The target is a single-stranded DNA binding replication protein from Caudoviricetes.

Target sequence: MNKAILVGWITDIREVGSYGVMVKLKTCEKGFTTQKGYKIADRIDYHVCLAKGTITRYILDNFNVGNLVELTGKIYNKLEETKHGDKVQLTNIHIQTINLYSLNNISPVSKSNGDTKSVENPDSFFE

Starting binder sequence: SMEGRELLSLEIESIEKLDNGKTKVEFTGVFFDEKEIVMVTVFGHIIEDIPDDISEEGLMRRLLFRAVDDVDDVMARR

Structure prediction before any mutation:
């Protein structure tokens, strides 16, 4: 089985060729404190996700930078050998589904005990 | 060439002095290539006469040069 399931913020959307689209997705894995008190930091990753065909228009028409989405797809790796005997791996995710992610009035970027309507953008998840 | 590429990380994996007096350095470099729209990971090495007093900046520059050349080699085939 080859299946990626990602929840994160769209940081870039671009048309690729005549029938394709690239979605760059930022994911954040929340840090925690171990039972011994060691602090594990947040992990932020960026993912290059591609789609082709009819889903391209759907993505371009219904999604924007800053949307929080659930994205599913397949991970594609291609391994090449160089003239130096080194290895180069090319990676992207081929999108199968993408949907706006609903939250129960809990903001993913809120750091206060109140609602999130006061936006000082203390942590920008755009870039 | 770094044209249209963003270096995301460059890390030394190992340093080994060889029997012939040269130094082997293995590294991993990660780029986002904007032209090909792909994440690129280089698993590379150099084997060179590396001065004992080389600066960290000097060593990383040698590794970056190799990493970029590796990516250029692969991209020239596309």

All structures and binding effects described here are computed predictions rather than measurements.

The first trial makes R66->H + D70->Y in the binder's helix. R66 rests against target H84 and forms a salt bridge with D86, while D70 hydrogen-bonds to target T82 and sits near the like-charged D86. This binder is predicted to bind more weakly than the starting design, which is kept. Y70 hydrogen-bonds to D86, but H66 has no steady partner and binder D69 loses target K83 and H84. The lost polar contacts may explain the drop.

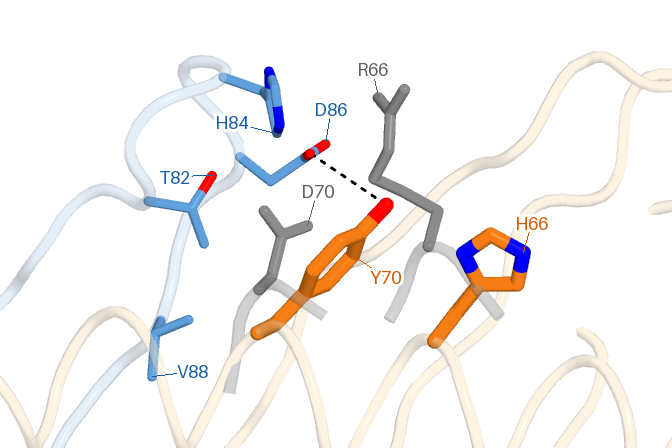
R66->H + D70->Y near target T82, H84 and D86, with old side chains gray, new ones orange and target residues blue. The close-ups each come from a single predicted structure, whose polar contacts are dashed; only those that persist from model to model count as bonds in the text.

Trial 2 makes L8->E + V38->I. L8, in the binder's first strand, has no steady target contact, and V38, in its third, touches target L90 and T91. The complex is predicted to form more readily, making this the best design so far. E8 forms a salt bridge with target K24 and lies against Y46, while I38 keeps the valine's partners. The new charge pair is the likelier cause, though neither substitution is tested alone.

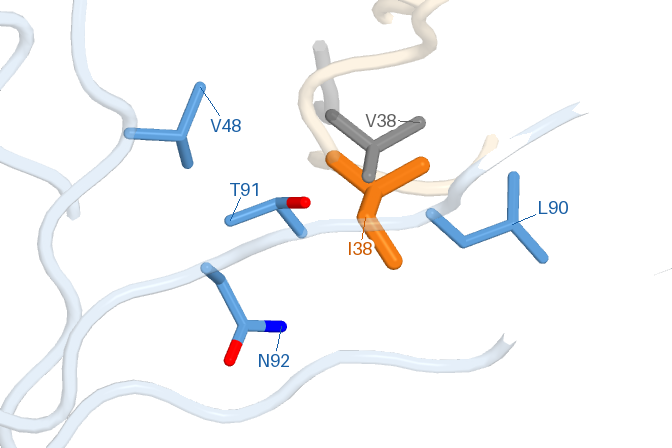
V38->I beside target V48, L90, T91 and N92.

Trial 3 makes R66->H + D70->S, again replacing the helix residues that face target T82, H84 and D86. Predicted association is about on par with the best design so far, which stays. Both new side chains hydrogen-bond to D86, and H66 touches H84. Losing a repulsion may offset losing a salt bridge, and the comparison casts suspicion on the bulky tyrosine in trial 1.

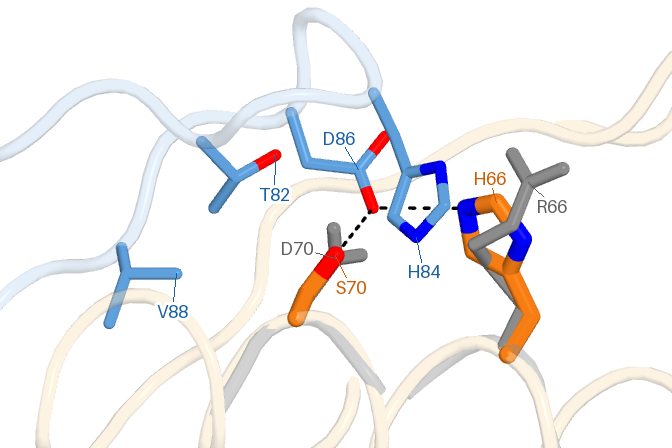
R66->H + D70->S near target T82, H84 and D86.

Trial 4 combines M39->F + D70->M. In the binder's third strand, M39 touches target Y46, H47 and V48 and shares a backbone hydrogen bond with T91; D70 bonds to target T82. The pair likely makes a much looser binder and is dropped. F39 keeps the backbone bond, but both it and binder E8 lose Y46, and M70 reaches target V88 while giving up the T82 bond. Either larger side chain may fit poorly.

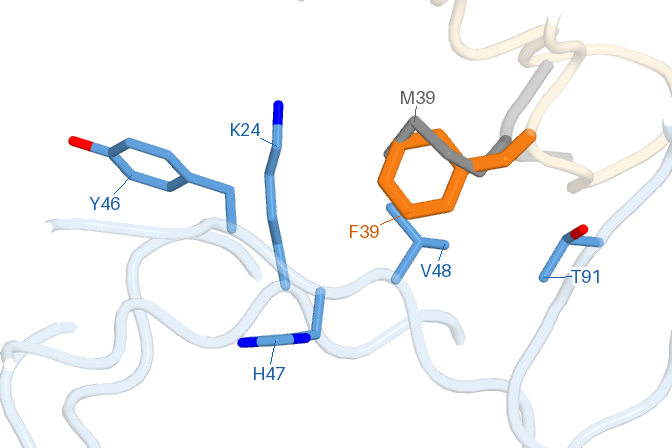
M39->F among target K24, Y46, H47, V48 and T91.

Trial 5 makes I37->L + D73->E. Binder strand residue I37 covers target V16 and M22, and helix residue D73 touches target T82 and K83, bonding to the K83 backbone. The model shows a gain in affinity, and both substitutions are carried forward. Each keeps the same partners, and binder V74 now reaches target L90. The contacts do little to explain the gain.

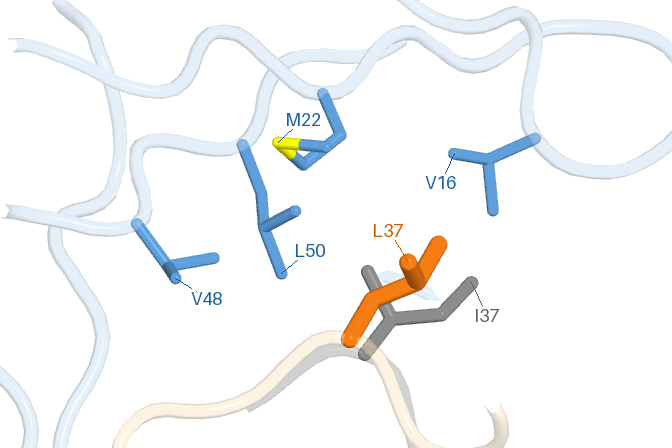
I37->L beside target V16, M22, V48 and L50.

Trial 6 tests F43->M + R66->Q. F43, in the binder's third strand, lies against target K87 and pairs with its backbone; R66 contacts target H84 and D86. This binder is predicted to bind about as strongly as the best design so far and is not adopted. M43 preserves both K87 contacts, so a ring seems unnecessary. Q66 loses the salt bridge and nearby helix bonds disappear, perhaps offset by new contacts between binder H45 and H84.

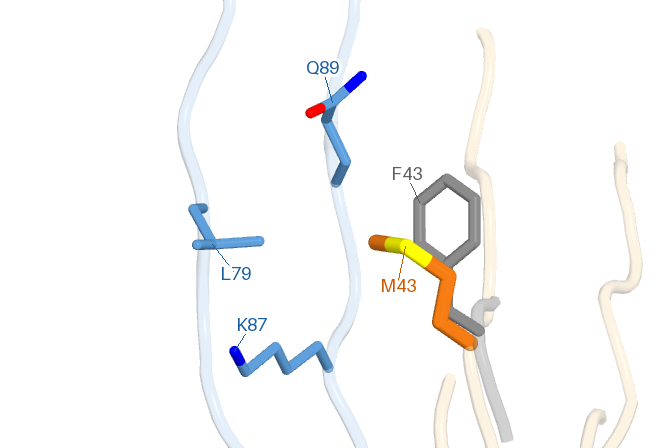
F43->M beside target L79, K87 and Q89.

Trial 7 makes M39->L + V74->Q. M39 touches target Y46 and V48, and V74, in the binder's helix, meets target E80, V88 and L90. The complex is predicted to form much less readily, so the pair is discarded. L39 loses Y46, and Q74 loses L90 while bonding to the target E81 backbone. Poorer nonpolar packing at either position could be responsible.

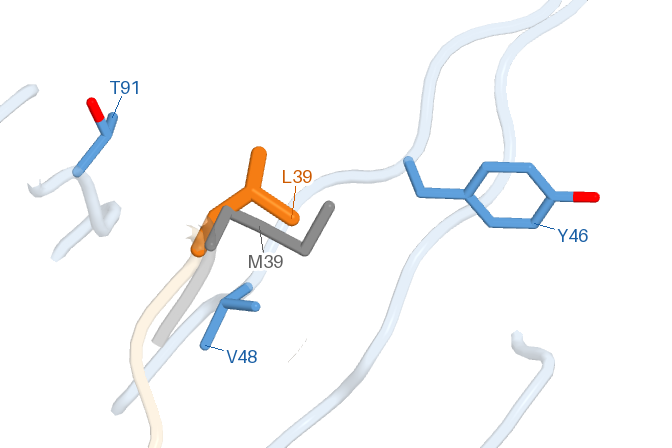
M39->L beside target Y46, V48 and T91.

Trial 8 makes E73->L + R77->A in the binder's helix. E73 bonds to the target K83 backbone, and R77 pairs with target E80 and bonds to the E81 backbone. Modelled association roughly matches the best design so far, which is retained. L73 still touches target T82 and K83, but the hydrogen bond is gone and A77 has no steady contact. These polar links may add little, perhaps because water competes for them.

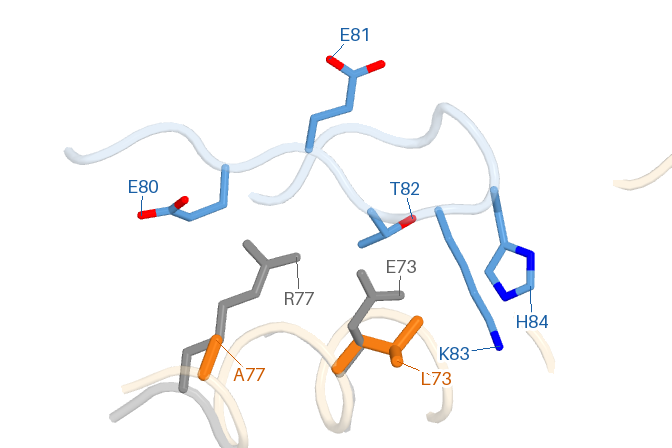
E73->L + R77->A along target E80 to H84.

Trial 9 combines D70->T + V74->L, also in the helix. D70 contacts target T82 and D86, and V74 contacts target E80, V88 and L90. The result is likely a looser binder and is set aside. T70 bonds to D86 but leaves T82, L74 loses L90, and binder D69 and E73 also shed contacts. The helix may sit less snugly with the larger leucine beneath it.

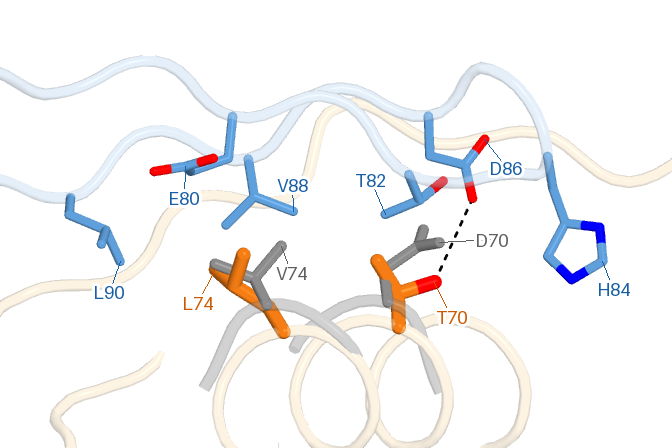
D70->T + V74->L near target T82, D86, V88 and L90.

Trial 10 makes I38->V + M39->I in the binder's third strand. I38 touches target L90 and T91, and M39 touches target Y46 and V48. Computed affinity rises, and this becomes the best design so far. V38, the original residue, keeps the same partners. I39 adds target H47 and retains the T91 backbone bond, while binder L37 gains target L50 and a backbone hydrogen bond to N92. Isoleucine's beta-branching favors strands and may improve the pairing, although its effect is not isolated.

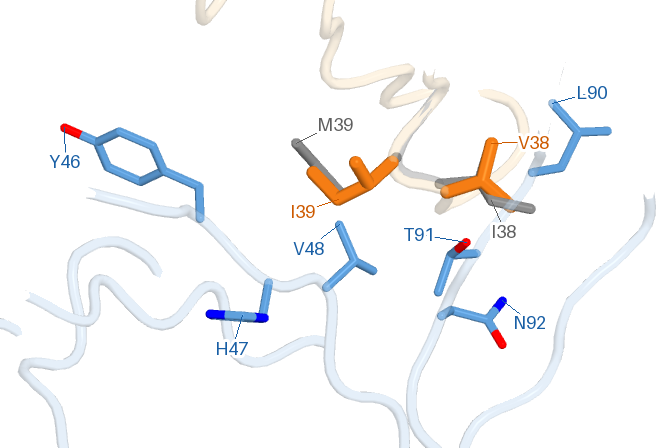
I38->V + M39->I near target Y46, H47, V48, L90 and T91.

Trial 11 tests L37->M + F43->Y in the same strand. L37 touches target V16, M22 and L50, and F43 lies against target K87. This binder is predicted to bind more weakly than the best design so far and is not kept. Y43 reproduces the phenylalanine's contacts, but M37 loses V16, suggesting that methionine covers this nonpolar patch less well.

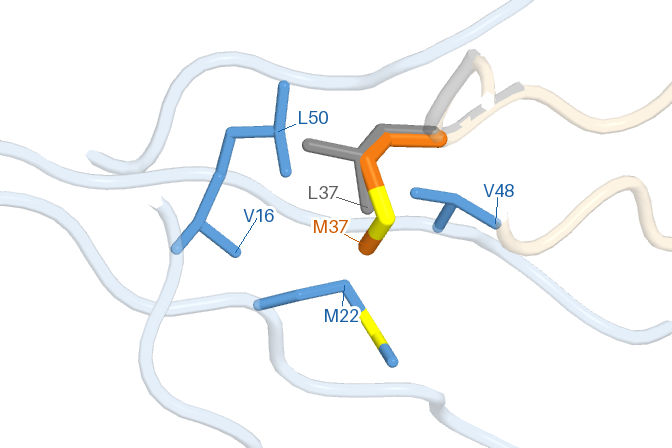
L37->M beside target V16, M22, V48 and L50.

Trial 12 makes H45->Y + R66->K. H45, in the binder's third strand, hydrogen-bonds to target D86, and R66 contacts target D86 and H84. The complex is expected to form about as readily, and the best design so far stands. Y45 keeps a backbone bond to D86 and adds a bond to the H84 backbone, while K66 preserves the salt bridge. These may balance the hydrogen bonds lost by binder D69 and D70.

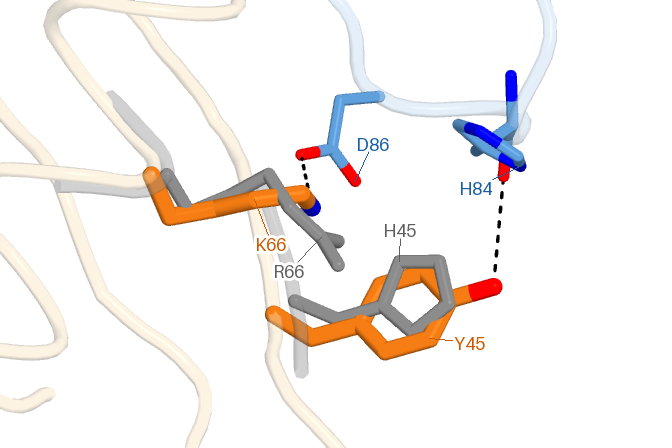
H45->Y + R66->K beside target H84 and D86.

Trial 13 makes F32->E + E73->D. F32, in the binder's second strand, touches target K24 and V48, and E73 touches target T82 and K83. Predicted association is roughly level with the best design so far, so neither is carried forward. D73 keeps those contacts. E32 leaves V48 and forms a salt bridge with K24, while binder E6 and E8 lose theirs, so the charge pairing seems merely to move.

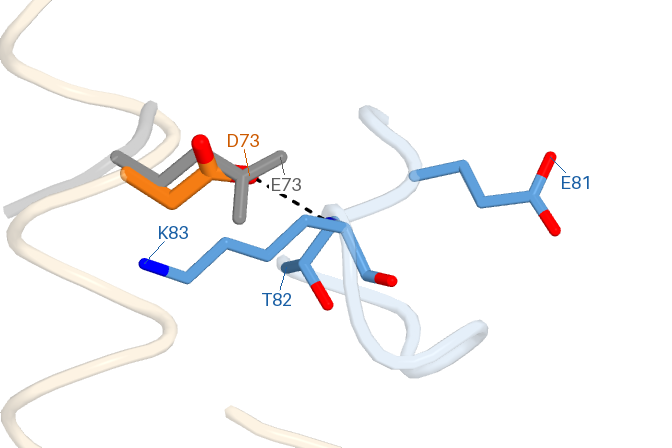
E73->D beside target E81, T82 and K83.

Trial 14 combines I39->S + E73->D. I39 lies against target Y46, H47 and V48, and E73 against target T82 and K83. The pair likely loosens binding and is dropped. S39 retains only its backbone bond to target T91, and binder V38 loses its T91 contact. Since D73 holds its partners and appeared in the previous, neutral pair, the lost packing at 39 is the probable cause.

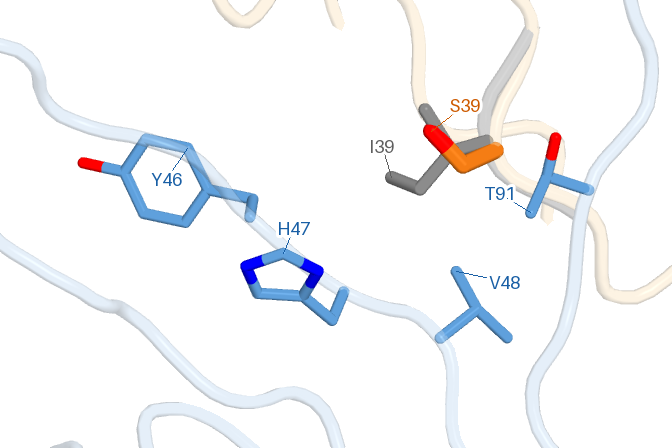
I39->S near target Y46, H47, V48 and T91.

Trial 15 makes R77->K + R78->K at the binder's C-terminus. R77 interacts with target E80 and E81, and R78 touches target L90 near the like-charged target K78. Modelled affinity is essentially unchanged, and the arginines stay. Binder K77 only grazes E81, and binder K78 loses L90 while remaining near the target's positive charge. The tail appears to contribute little.

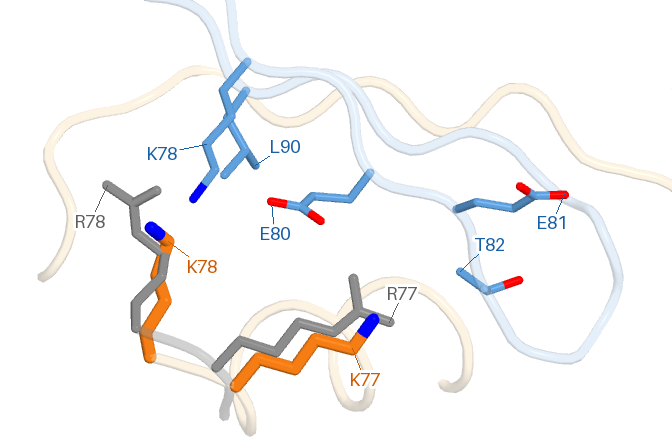
R77->K + R78->K near target K78, E80, E81 and L90.

Trial 16 tests V38->E + R77->D. In the binder's strand V38 touches target L90 and T91, and in its helix R77 pairs with target E80. This binder is predicted to bind more weakly than the best design so far and is discarded. E38 hydrogen-bonds to target N92 and the T91 backbone, but binder L37 loses target M22 and D77 has no steady partner. A charge beside nonpolar L90 may be costly, as may an acid near E80.

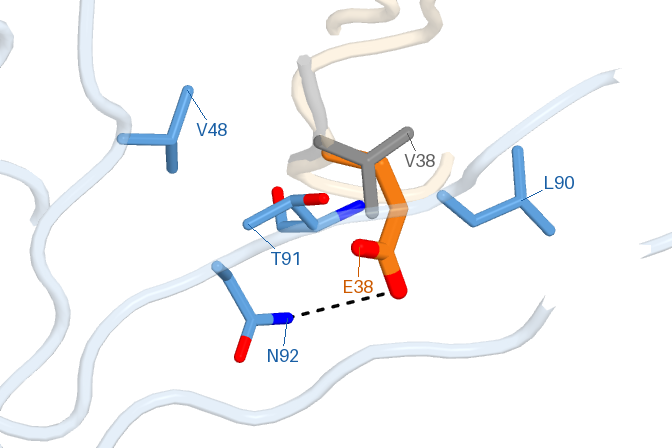
V38->E beside target V48, L90, T91 and N92.

The overall best design comes from trial 10 and differs from the start by L8->E + I37->L + M39->I + D73->E. It is predicted to bind far better than the start, with a confidently modelled interface.

Final binder sequence: SMEGRELESLEIESIEKLDNGKTKVEFTGVFFDEKELVIVTVFGHIIEDIPDDISEEGLMRRLLFRAVDDVDEVMARR

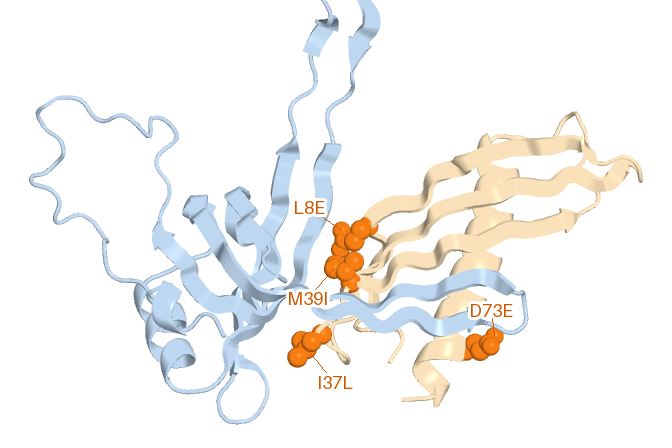
The whole final complex, with the target pale blue, the binder pale orange and side chains that differ from the start as orange spheres.

The predictions favor a binder strand that pairs with the target's backbone, through binder positions 39, 41 and 43 opposite target T91, Q89 and K87. Along it they favor compact nonpolar side chains: leucine at 37 against target V16, M22 and L50, valine or isoleucine at 38 beside L90, and isoleucine at 39 over Y46, H47 and V48. They also favor an acid within reach of target K24, as at binder position 8, and valine at 74 against target V88. Binder positions 43, 45, 66, 73, 77 and 78 appear more tolerant.

Substitutions were always tested in pairs, so individual blame is uncertain. With that caveat, the predictions disfavor phenylalanine, leucine or serine at binder position 39, methionine at 37, a charge at 38, bulky side chains at 70 and larger residues at 74.